User: The target is a LysR family transcriptional regulator: MLDLRRLRYFVALADELHFGRAAQRLHVAQPPLTRQIGLLEAELEFPLFQRTSRTVQLTTAGRRFLPFARAIVDDCVRAEDYARKLARGTAGS

The starting binder is a nanobody, numbered sequentially along its chain: EVQLVESGGGLVQTGDSLRLSCAASGSNLILYNVAWFRQAPGKQRELVARVTDDGSLEYADFAKVRFTISRDTAKQTVYLQMSSLRPEDTAVYYCAVDRQYGSYWGQGTQVTVSS

The predicted pose of the binder on its target:
């Protein structure tokens, strides 16, 4: 259902509020960033961002969703670190 | 915290090939989006190539024909295969990754191409 890449991209764009800066931080080109945000919004069935000719801003729904997205990303990193610890603890031969 | 290690640099001749590697120190860390940059003496750091976690690729114009970026997902290692090397490719090559809330950079590996 939720895609971790799309959540990471959402959090980066929410932090930067600028597509170019978010893309640079993520080491991706801007078109794939834009596409992944659009796919996330389509999956959620509400917009996360609104933009004028000059600005990108979170919608009310985007602001409310952001803490959940951050928590999922944070838990994924924590799970990866723990899994690495388990692998080293069981990596005998 | 997260430390990237580049390897595979060295001194080579014009026309030679070289393969650079990038991995996190320690095993099992997932590298999401990965980019190679280079910095020649007196020049600004420039993008060489990048690979996203979905496998999409992008190359700088100077690299499109002669360089290939690839990812070994099982090893979480990213490679830069450089062929037909020229003296102007002489630079320190850096690996940078997206992981969590920022980008992380390696210390770089020197590539020197003699004429």

Reply: Every structure and effect on binding described here is computed rather than measured.

User: The first round changes binder Ile30 to Phe and Ser103 to Asn. The originals rest against target Glu80 and His27, respectively. Is the variant predicted to be a stronger or weaker binder?

Reply: Far weaker, it seems, so the starting design remains the baseline. No reliable binding arrangement emerges, leaving no contacts to explain the loss.

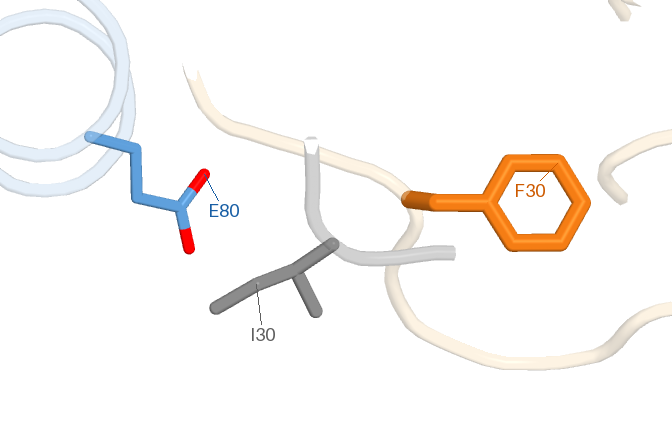
Ile30 to Phe is overlaid on the earlier pose near target Glu80, with the old side chain gray, the new one orange and the target blue. Here and below, any dashes link polar atoms that lie close in one sampled model; some don't hold up in repeat predictions, and the text doesn't count them.

User: I'm tempted to drop Leu29 to Gln with Tyr32 to Phe. Leu29 grazes target Asp81 and Arg84, while Tyr32 lies against target Arg8 and hydrogen-bonds to Glu80. Would I miss a better candidate?

Reply: No, drop it; predicted binding declines sharply, and the pose is uncertain. Phe lacks the hydroxyl that bonds to target Glu80, which may contribute.

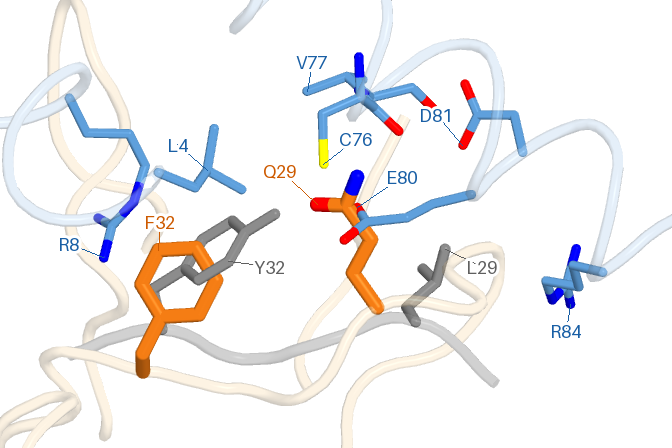
Tyr32 to Phe and Leu29 to Gln are overlaid on the earlier pose near target Arg8, Glu80 and Arg84.

User: Binder Asn28 touches target Arg84, and binder Asp98 forms a salt bridge with target Arg8 and contacts Leu26. True or false: Asn28 to Phe with Asp98 to Gly strengthens predicted binding.

Reply: True, modelled binding improves, and this becomes the baseline. Phe28 spreads across target Glu80, Ala83 and Arg84. Gly98 gives up the salt bridge, but the backbone of binder Leu31 now bonds to target Arg8. The ring's broader coverage of the helix, or the room glycine frees, may outweigh the lost contacts.

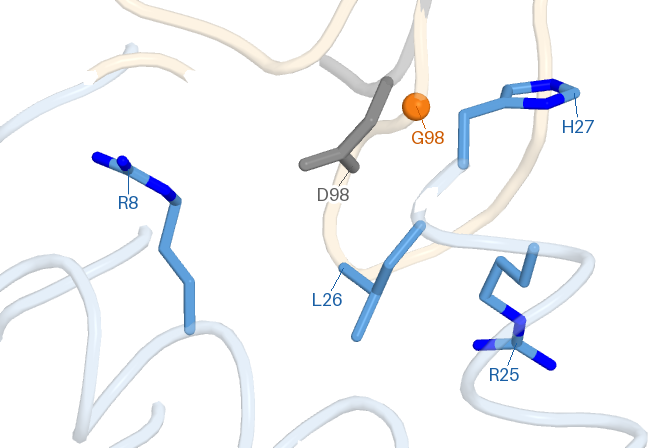
Asp98 to Gly is shown with target Arg8, Arg25, Leu26 and His27.

User: Binder Ala96 sits against target His27, which binder Val97 only brushes. How does Ala96 to Asp with Val97 to Leu stack up against the baseline?

Reply: Behind it in predicted binding. Asp96 gains a hydrogen bond to target His27, and Leu97 stays peripheral. However, binder Ser103 loses its bond to that histidine and Trp105 loses its packing there, so the trade may be unfavorable.

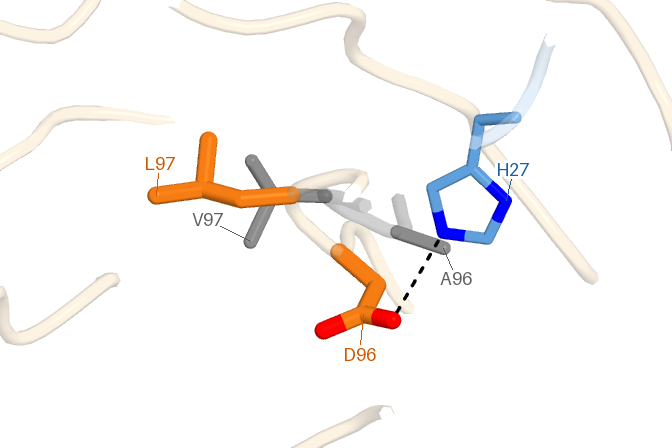
Ala96 to Asp and Val97 to Leu are shown with target His27.

User: Next are Tyr32 to Phe, Asp53 to Asn and Tyr101 to Gly. The tyrosines hydrogen-bond to target Glu80 and Asp74, respectively, and Asp53 pairs with target Arg5 and Arg8. Does this improve or worsen predicted binding?

Reply: It worsens it greatly, and the nanobody cannot be placed with confidence. Removing both hydroxyls and a negative charge plausibly strips away several polar anchors at once.

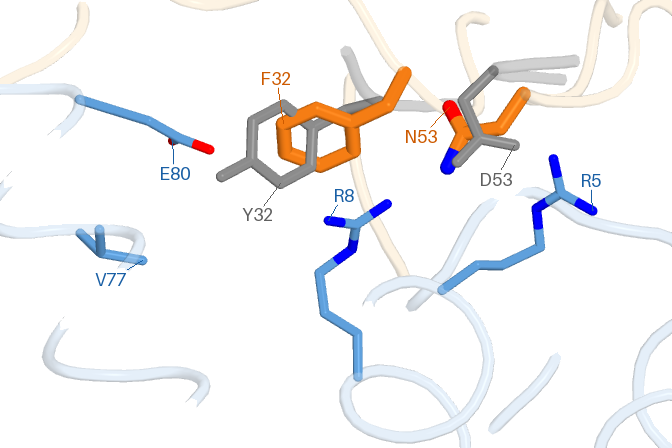
Tyr32 to Phe and Asp53 to Asn are overlaid on the earlier pose near target Arg5, Arg8 and Glu80.

User: Binder Gln100 contacts target Arg8, Val11 and Val73, while binder Tyr101 touches target Val11 and bonds to Asp74. Would Gln100 to Ala with Tyr101 to Arg make a stronger or weaker candidate?

Reply: Stronger, the prediction suggests, and both carry forward. Ala100 still touches target Arg8 and Val11 and keeps a backbone bond to Arg25. Arg101 forms salt bridges with target Asp15 and Asp74. That charge match may outweigh repulsion from nearby target Arg70, though neither substitution is tested alone.

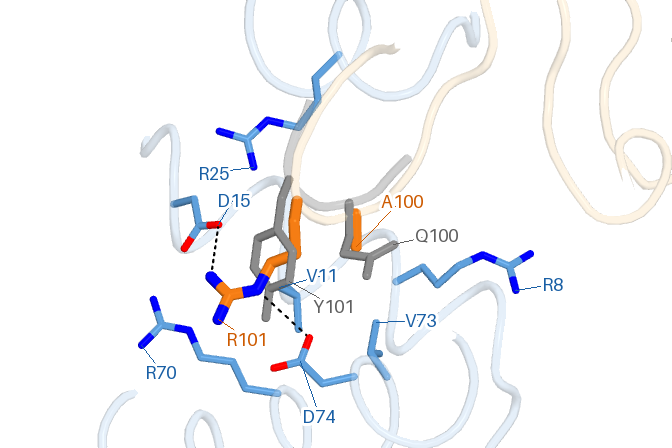
Gln100 to Ala and Tyr101 to Arg are shown with target Val11, Asp15, Arg70 and Asp74.

User: I'm inclined to skip Arg50 to Lys with Val97 to Ala. Arg50 leans on target Val28, and Val97 hardly reaches target His27. Would I lose a better candidate?

Reply: No, expected binding falls steeply, with no dependable pose. Lysine keeps the charge, so arginine's shape may matter, or Val97 may support the binder's own loop.

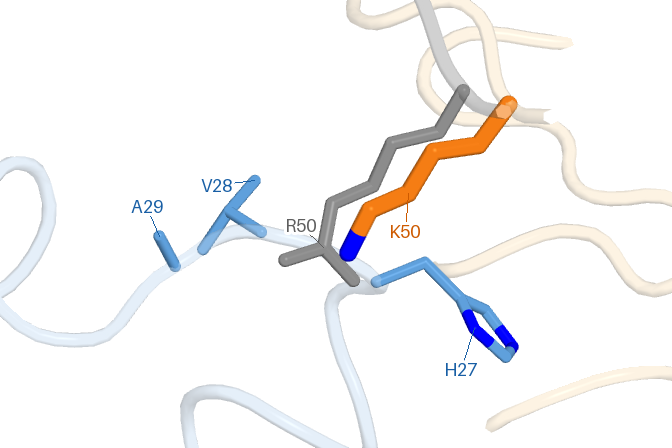
Arg50 to Lys is shown with target His27, Val28 and Ala29.

User: Binder Gly98 skims target Arg25, Leu26 and His27, and binder Arg101 bridges target Asp15 and Asp74. True or false: Gly98 to Ala with Arg101 to Lys strengthens predicted binding.

Reply: False; it is computed to be much weaker, and the arrangement is unresolved. Even a methyl group may crowd position 98, or lysine may fail to span both aspartates.

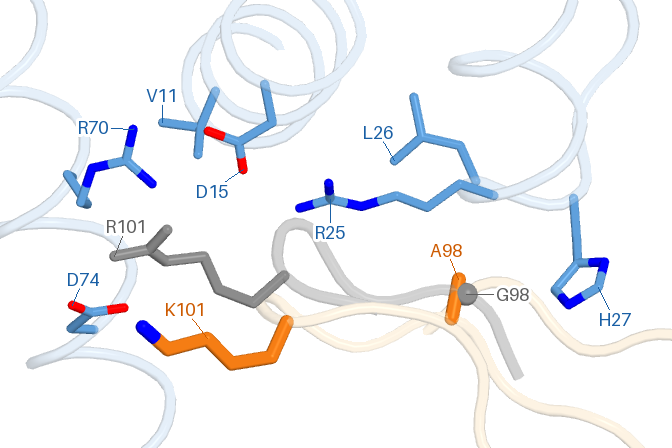
Gly98 to Ala and Arg101 to Lys are shown with target Asp15, Leu26 and Asp74.

User: How does Arg101 to Lys compare with the baseline when paired instead with Ala96 to Gly, at the alanine touching target His27?

Reply: Far behind in modelled binding. Lys101 keeps the salt bridge to target Asp74 but misses Asp15. Gly96 scarcely meets target His27, and binder Phe37 loses its contact there too. Poorer charge pairing and looser packing could both contribute.

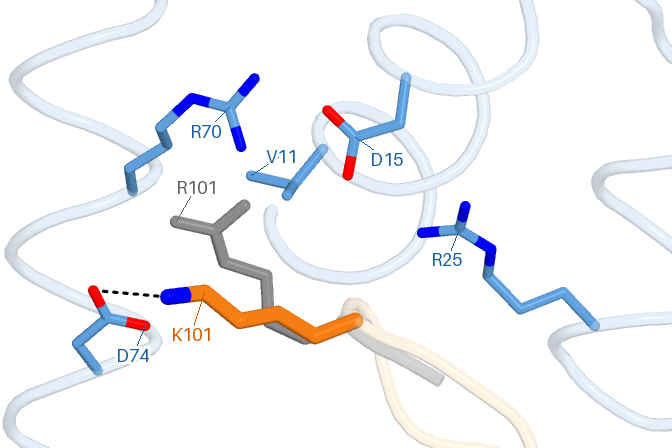
Arg101 to Lys is shown with target Asp15, Arg70 and Asp74.

User: Binder Ser27 grazes target Asp81 and Arg84, Ala35 touches target His27, and Asp53 pairs with target Arg5. Do Ser27 to Gly, Ala35 to Met and Asp53 to Glu together improve or worsen the prediction?

Reply: They worsen predicted binding severely, leaving no trustworthy pose. Methionine may be too bulky beside the histidine, or the longer acid may misplace its charge.

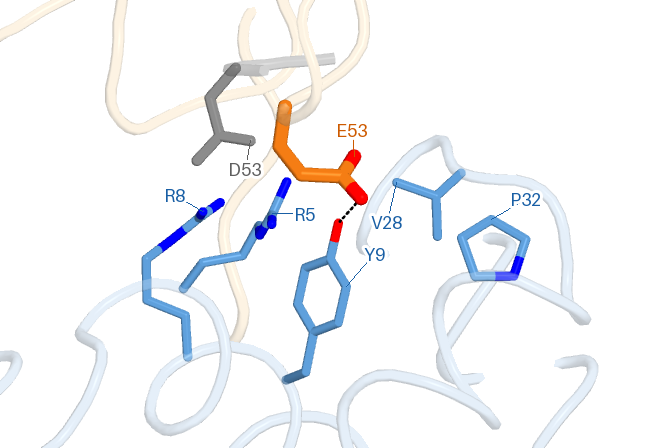
Asp53 to Glu is shown with target Arg5, Arg8 and Tyr9.

User: Would Tyr32 to Trp with Arg101 to Gln be a stronger or weaker candidate? The originals supply a hydrogen bond to target Glu80 and salt bridges to Asp15 and Asp74.

Reply: Much weaker, by prediction. Trp32 rests against target Arg8 and Val77 without bonding to Glu80, and neutral Gln101 offers only a hydrogen bond to target Asp74. Both seem poorer partners for these acidic residues.

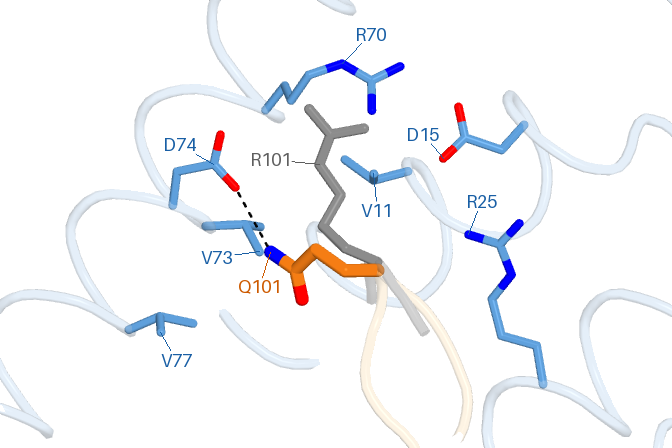
Arg101 to Gln is shown with target Asp15, Arg70 and Asp74.

User: I'm tempted to discard Arg50 to Lys with Gly98 to Phe. Arg50 contacts target Val28, and Gly98 lies lightly against target Arg25 through His27. Would I miss an improvement?

Reply: No, computed binding drops heavily, and no convincing complex appears. A ring may not fit where glycine sits, although the lysine could also be responsible.

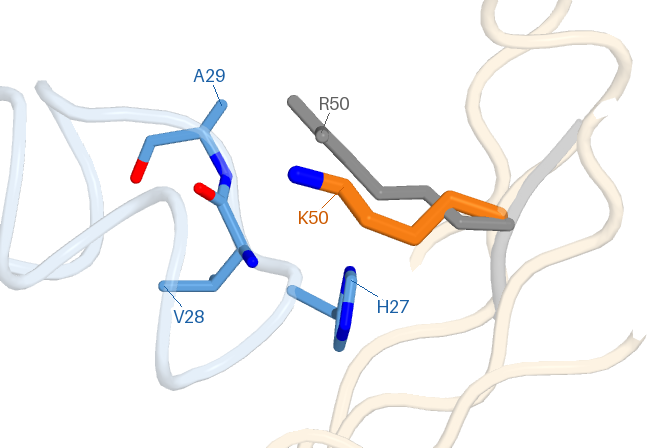
Arg50 to Lys is overlaid on the earlier pose near target His27, Val28 and Ala29.

User: Binder Tyr32 bonds to target Glu80, while binder Glu58 and Gly102 just brush target Ala29 and Arg25, respectively. True or false: Tyr32 to Phe, Glu58 to Asn and Gly102 to Ser strengthen predicted binding.

Reply: False; it is predicted to weaken greatly. Phe32 hardly engages target Arg8 or Glu80, Asn58 makes no consistent contact, and Ser102 stays marginal. Binder Asn33 also loses its bond to target Tyr9, and binder Arg99 its bridge to target Asp81. The missing hydroxyl is again a suspect, but is not isolated.

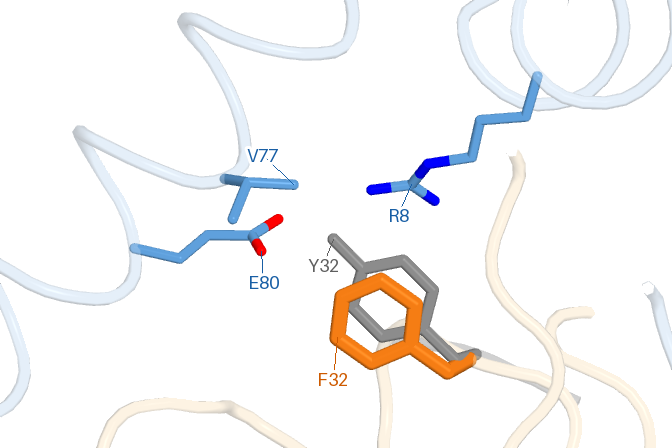
Tyr32 to Phe is shown with target Arg8, Val77 and Glu80.

User: Binder Ser27 grazes target Asp81 and Arg84, Arg99 pairs with target Asp81, and Ser103 touches target Arg25 and bonds to His27. How do Ser27 to Thr, Arg99 to Gln and Ser103 to Asp stack up against the baseline?

Reply: Ahead of it in predicted binding, so all three carry forward. Thr27 hydrogen-bonds to target Glu80 and, through its backbone, to Arg84. Asp103 bonds to and rests against target His27. The backbones of binder Glu1 and Ala24 gain bonds to target Asp81 and Arg84. Together these may more than repay the salt bridge lost at position 99.

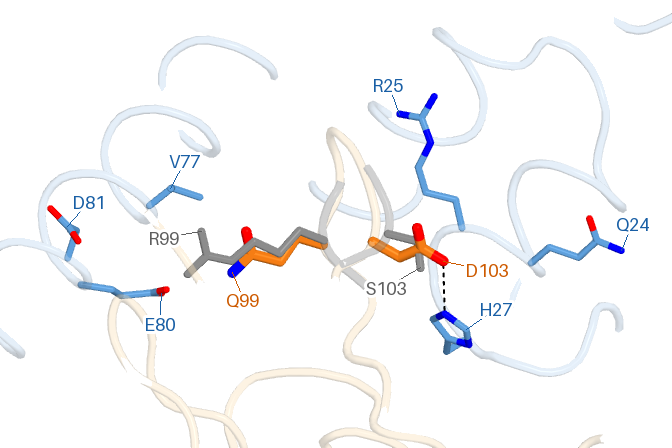
Arg99 to Gln and Ser103 to Asp are shown with target Arg25, His27 and Asp81.

User: Can you tell me whether Thr27 to Asn with Ala100 to Phe improves or worsens predicted binding? Thr27 bonds to target Glu80 and Arg84, and Ala100 touches target Arg8 and Val11.

Reply: It worsens the prediction considerably. Phe100 adds contact with target Val73 and Val77, but Asn27 loses threonine's bonds, and the backbone bonds from binder Glu1 and Ala24 disappear. Extra hydrophobic contact apparently cannot offset the losses around target Arg84.

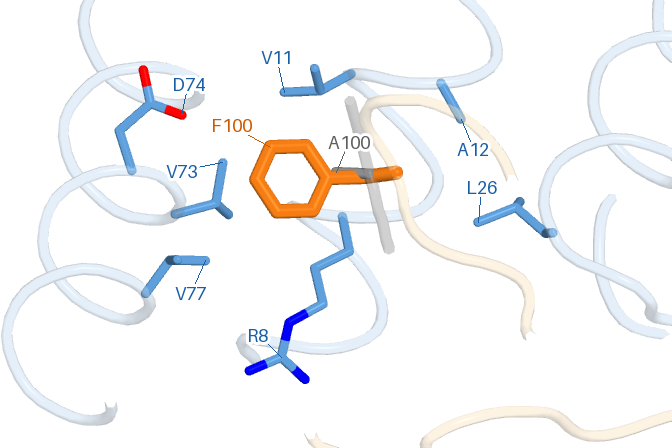
Ala100 to Phe is shown with target Arg8, Val11, Val73 and Val77.

User: Binder Glu58 only skims target Ala29, as Gly98 does target Arg25 through His27. Would Glu58 to Met with Gly98 to Tyr be a stronger or weaker candidate?

Reply: Far weaker, it seems, with no settled pose in the prediction. This fits a need for space or backbone flexibility at position 98, though another substitution again accompanies it.

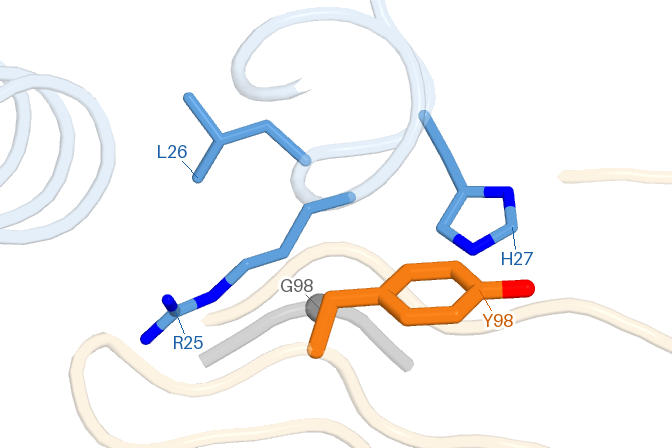
Gly98 to Tyr is shown with target Arg25, Leu26 and His27.

User: I might leave out Ala100 to Ser with Gly102 to Leu. Ala100 meets target Arg8 and Val11, and Gly102 scarcely reaches target Arg25. Would I overlook a better candidate?

Reply: No, expected binding declines sharply, and the placement is unreliable. Serine may suit the nonpolar valine less well, or leucine may distort a loop that depends on glycine.

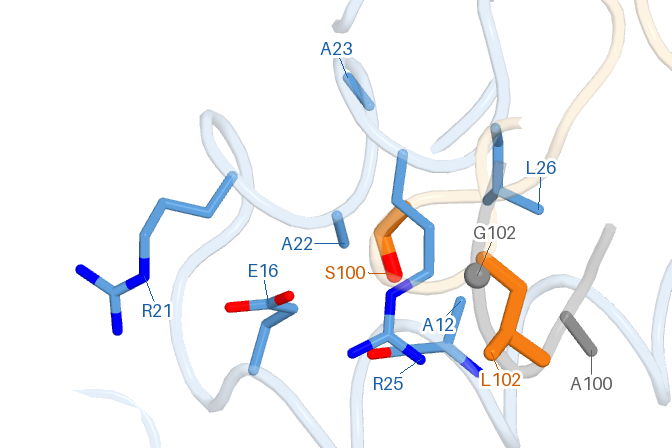
Ala100 to Ser and Gly102 to Leu are overlaid on the earlier pose near target Ala12, Arg25 and Leu26.

User: Binder Asn33 hydrogen-bonds to target Tyr9 and the Leu26 backbone, while binder Gly102 brushes target Arg25. True or false: Asn33 to Ile with Gly102 to Glu strengthens predicted binding.

Reply: False; modelled binding is much weaker, with no clear pose. Isoleucine's side chain cannot make asparagine's hydrogen bonds, and replacing the glycine may add strain.

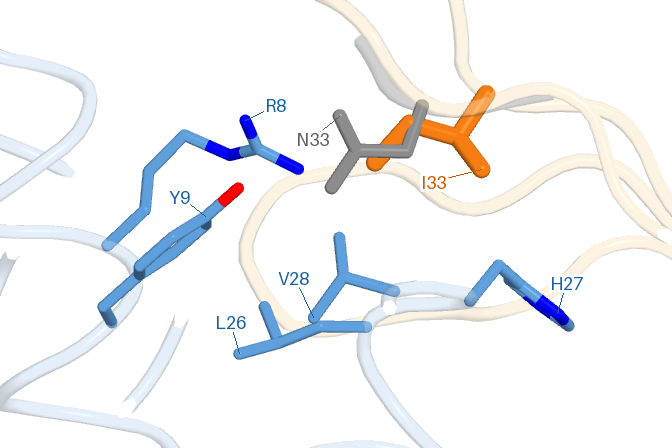
Asn33 to Ile is shown with target Tyr9, Leu26 and His27.

User: Which design comes out best overall?

Reply: The baseline from round fourteen, predicted to bind far better than the start. It carries Ser27 to Thr, Asn28 to Phe, Asp98 to Gly, Arg99 to Gln, Gln100 to Ala, Tyr101 to Arg and Ser103 to Asp, and its interface is modelled with confidence.

Its sequence is: EVQLVESGGGLVQTGDSLRLSCAASGTFLILYNVAWFRQAPGKQRELVARVTDDGSLEYADFAKVRFTISRDTAKQTVYLQMSSLRPEDTAVYYCAVGQARGDYWGQGTQVTVSS

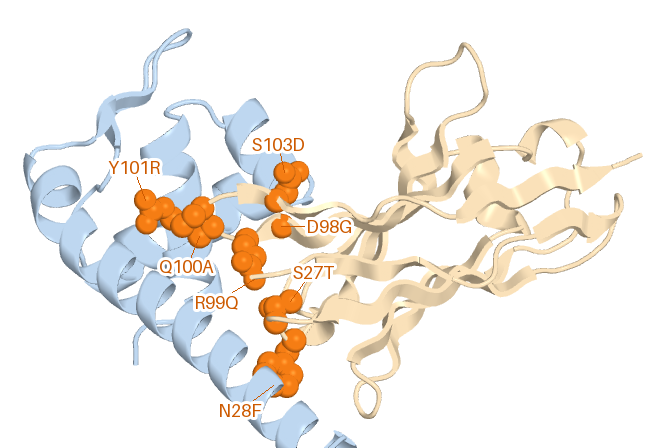
The final complex shows the target in pale blue and the binder in pale orange, with side chains that differ from the start as orange spheres.

User: What does this target want from a binder?

Reply: In the binder's first loop, CDR1, the predictions favor a small hydrogen-bonding Thr27 and an aromatic Phe28 along the target helix bearing Glu80 and Arg84. They also favor keeping Tyr32, whose hydroxyl meets target Glu80, and Asn33, whose amide links target Tyr9 and Leu26. In CDR2, acidic Asp53 and Asp54 complement target Arg5, while Arg50 covers target Val28.

In CDR3, they favor small residues at 98, 100 and 102, with arginine at 101 to reach both target Asp15 and Asp74. Binder Ala35, Phe37, Ala96, Asp103 and Trp105 surround target His27, combining close packing with a hydrogen bond.

The predictions argue against removing the Tyr32 hydroxyl, shortening or neutralizing Arg101, enlarging the CDR3 glycines, or disturbing the packing around target His27. Because the substitutions come in groups, each preference at a single position remains an inference.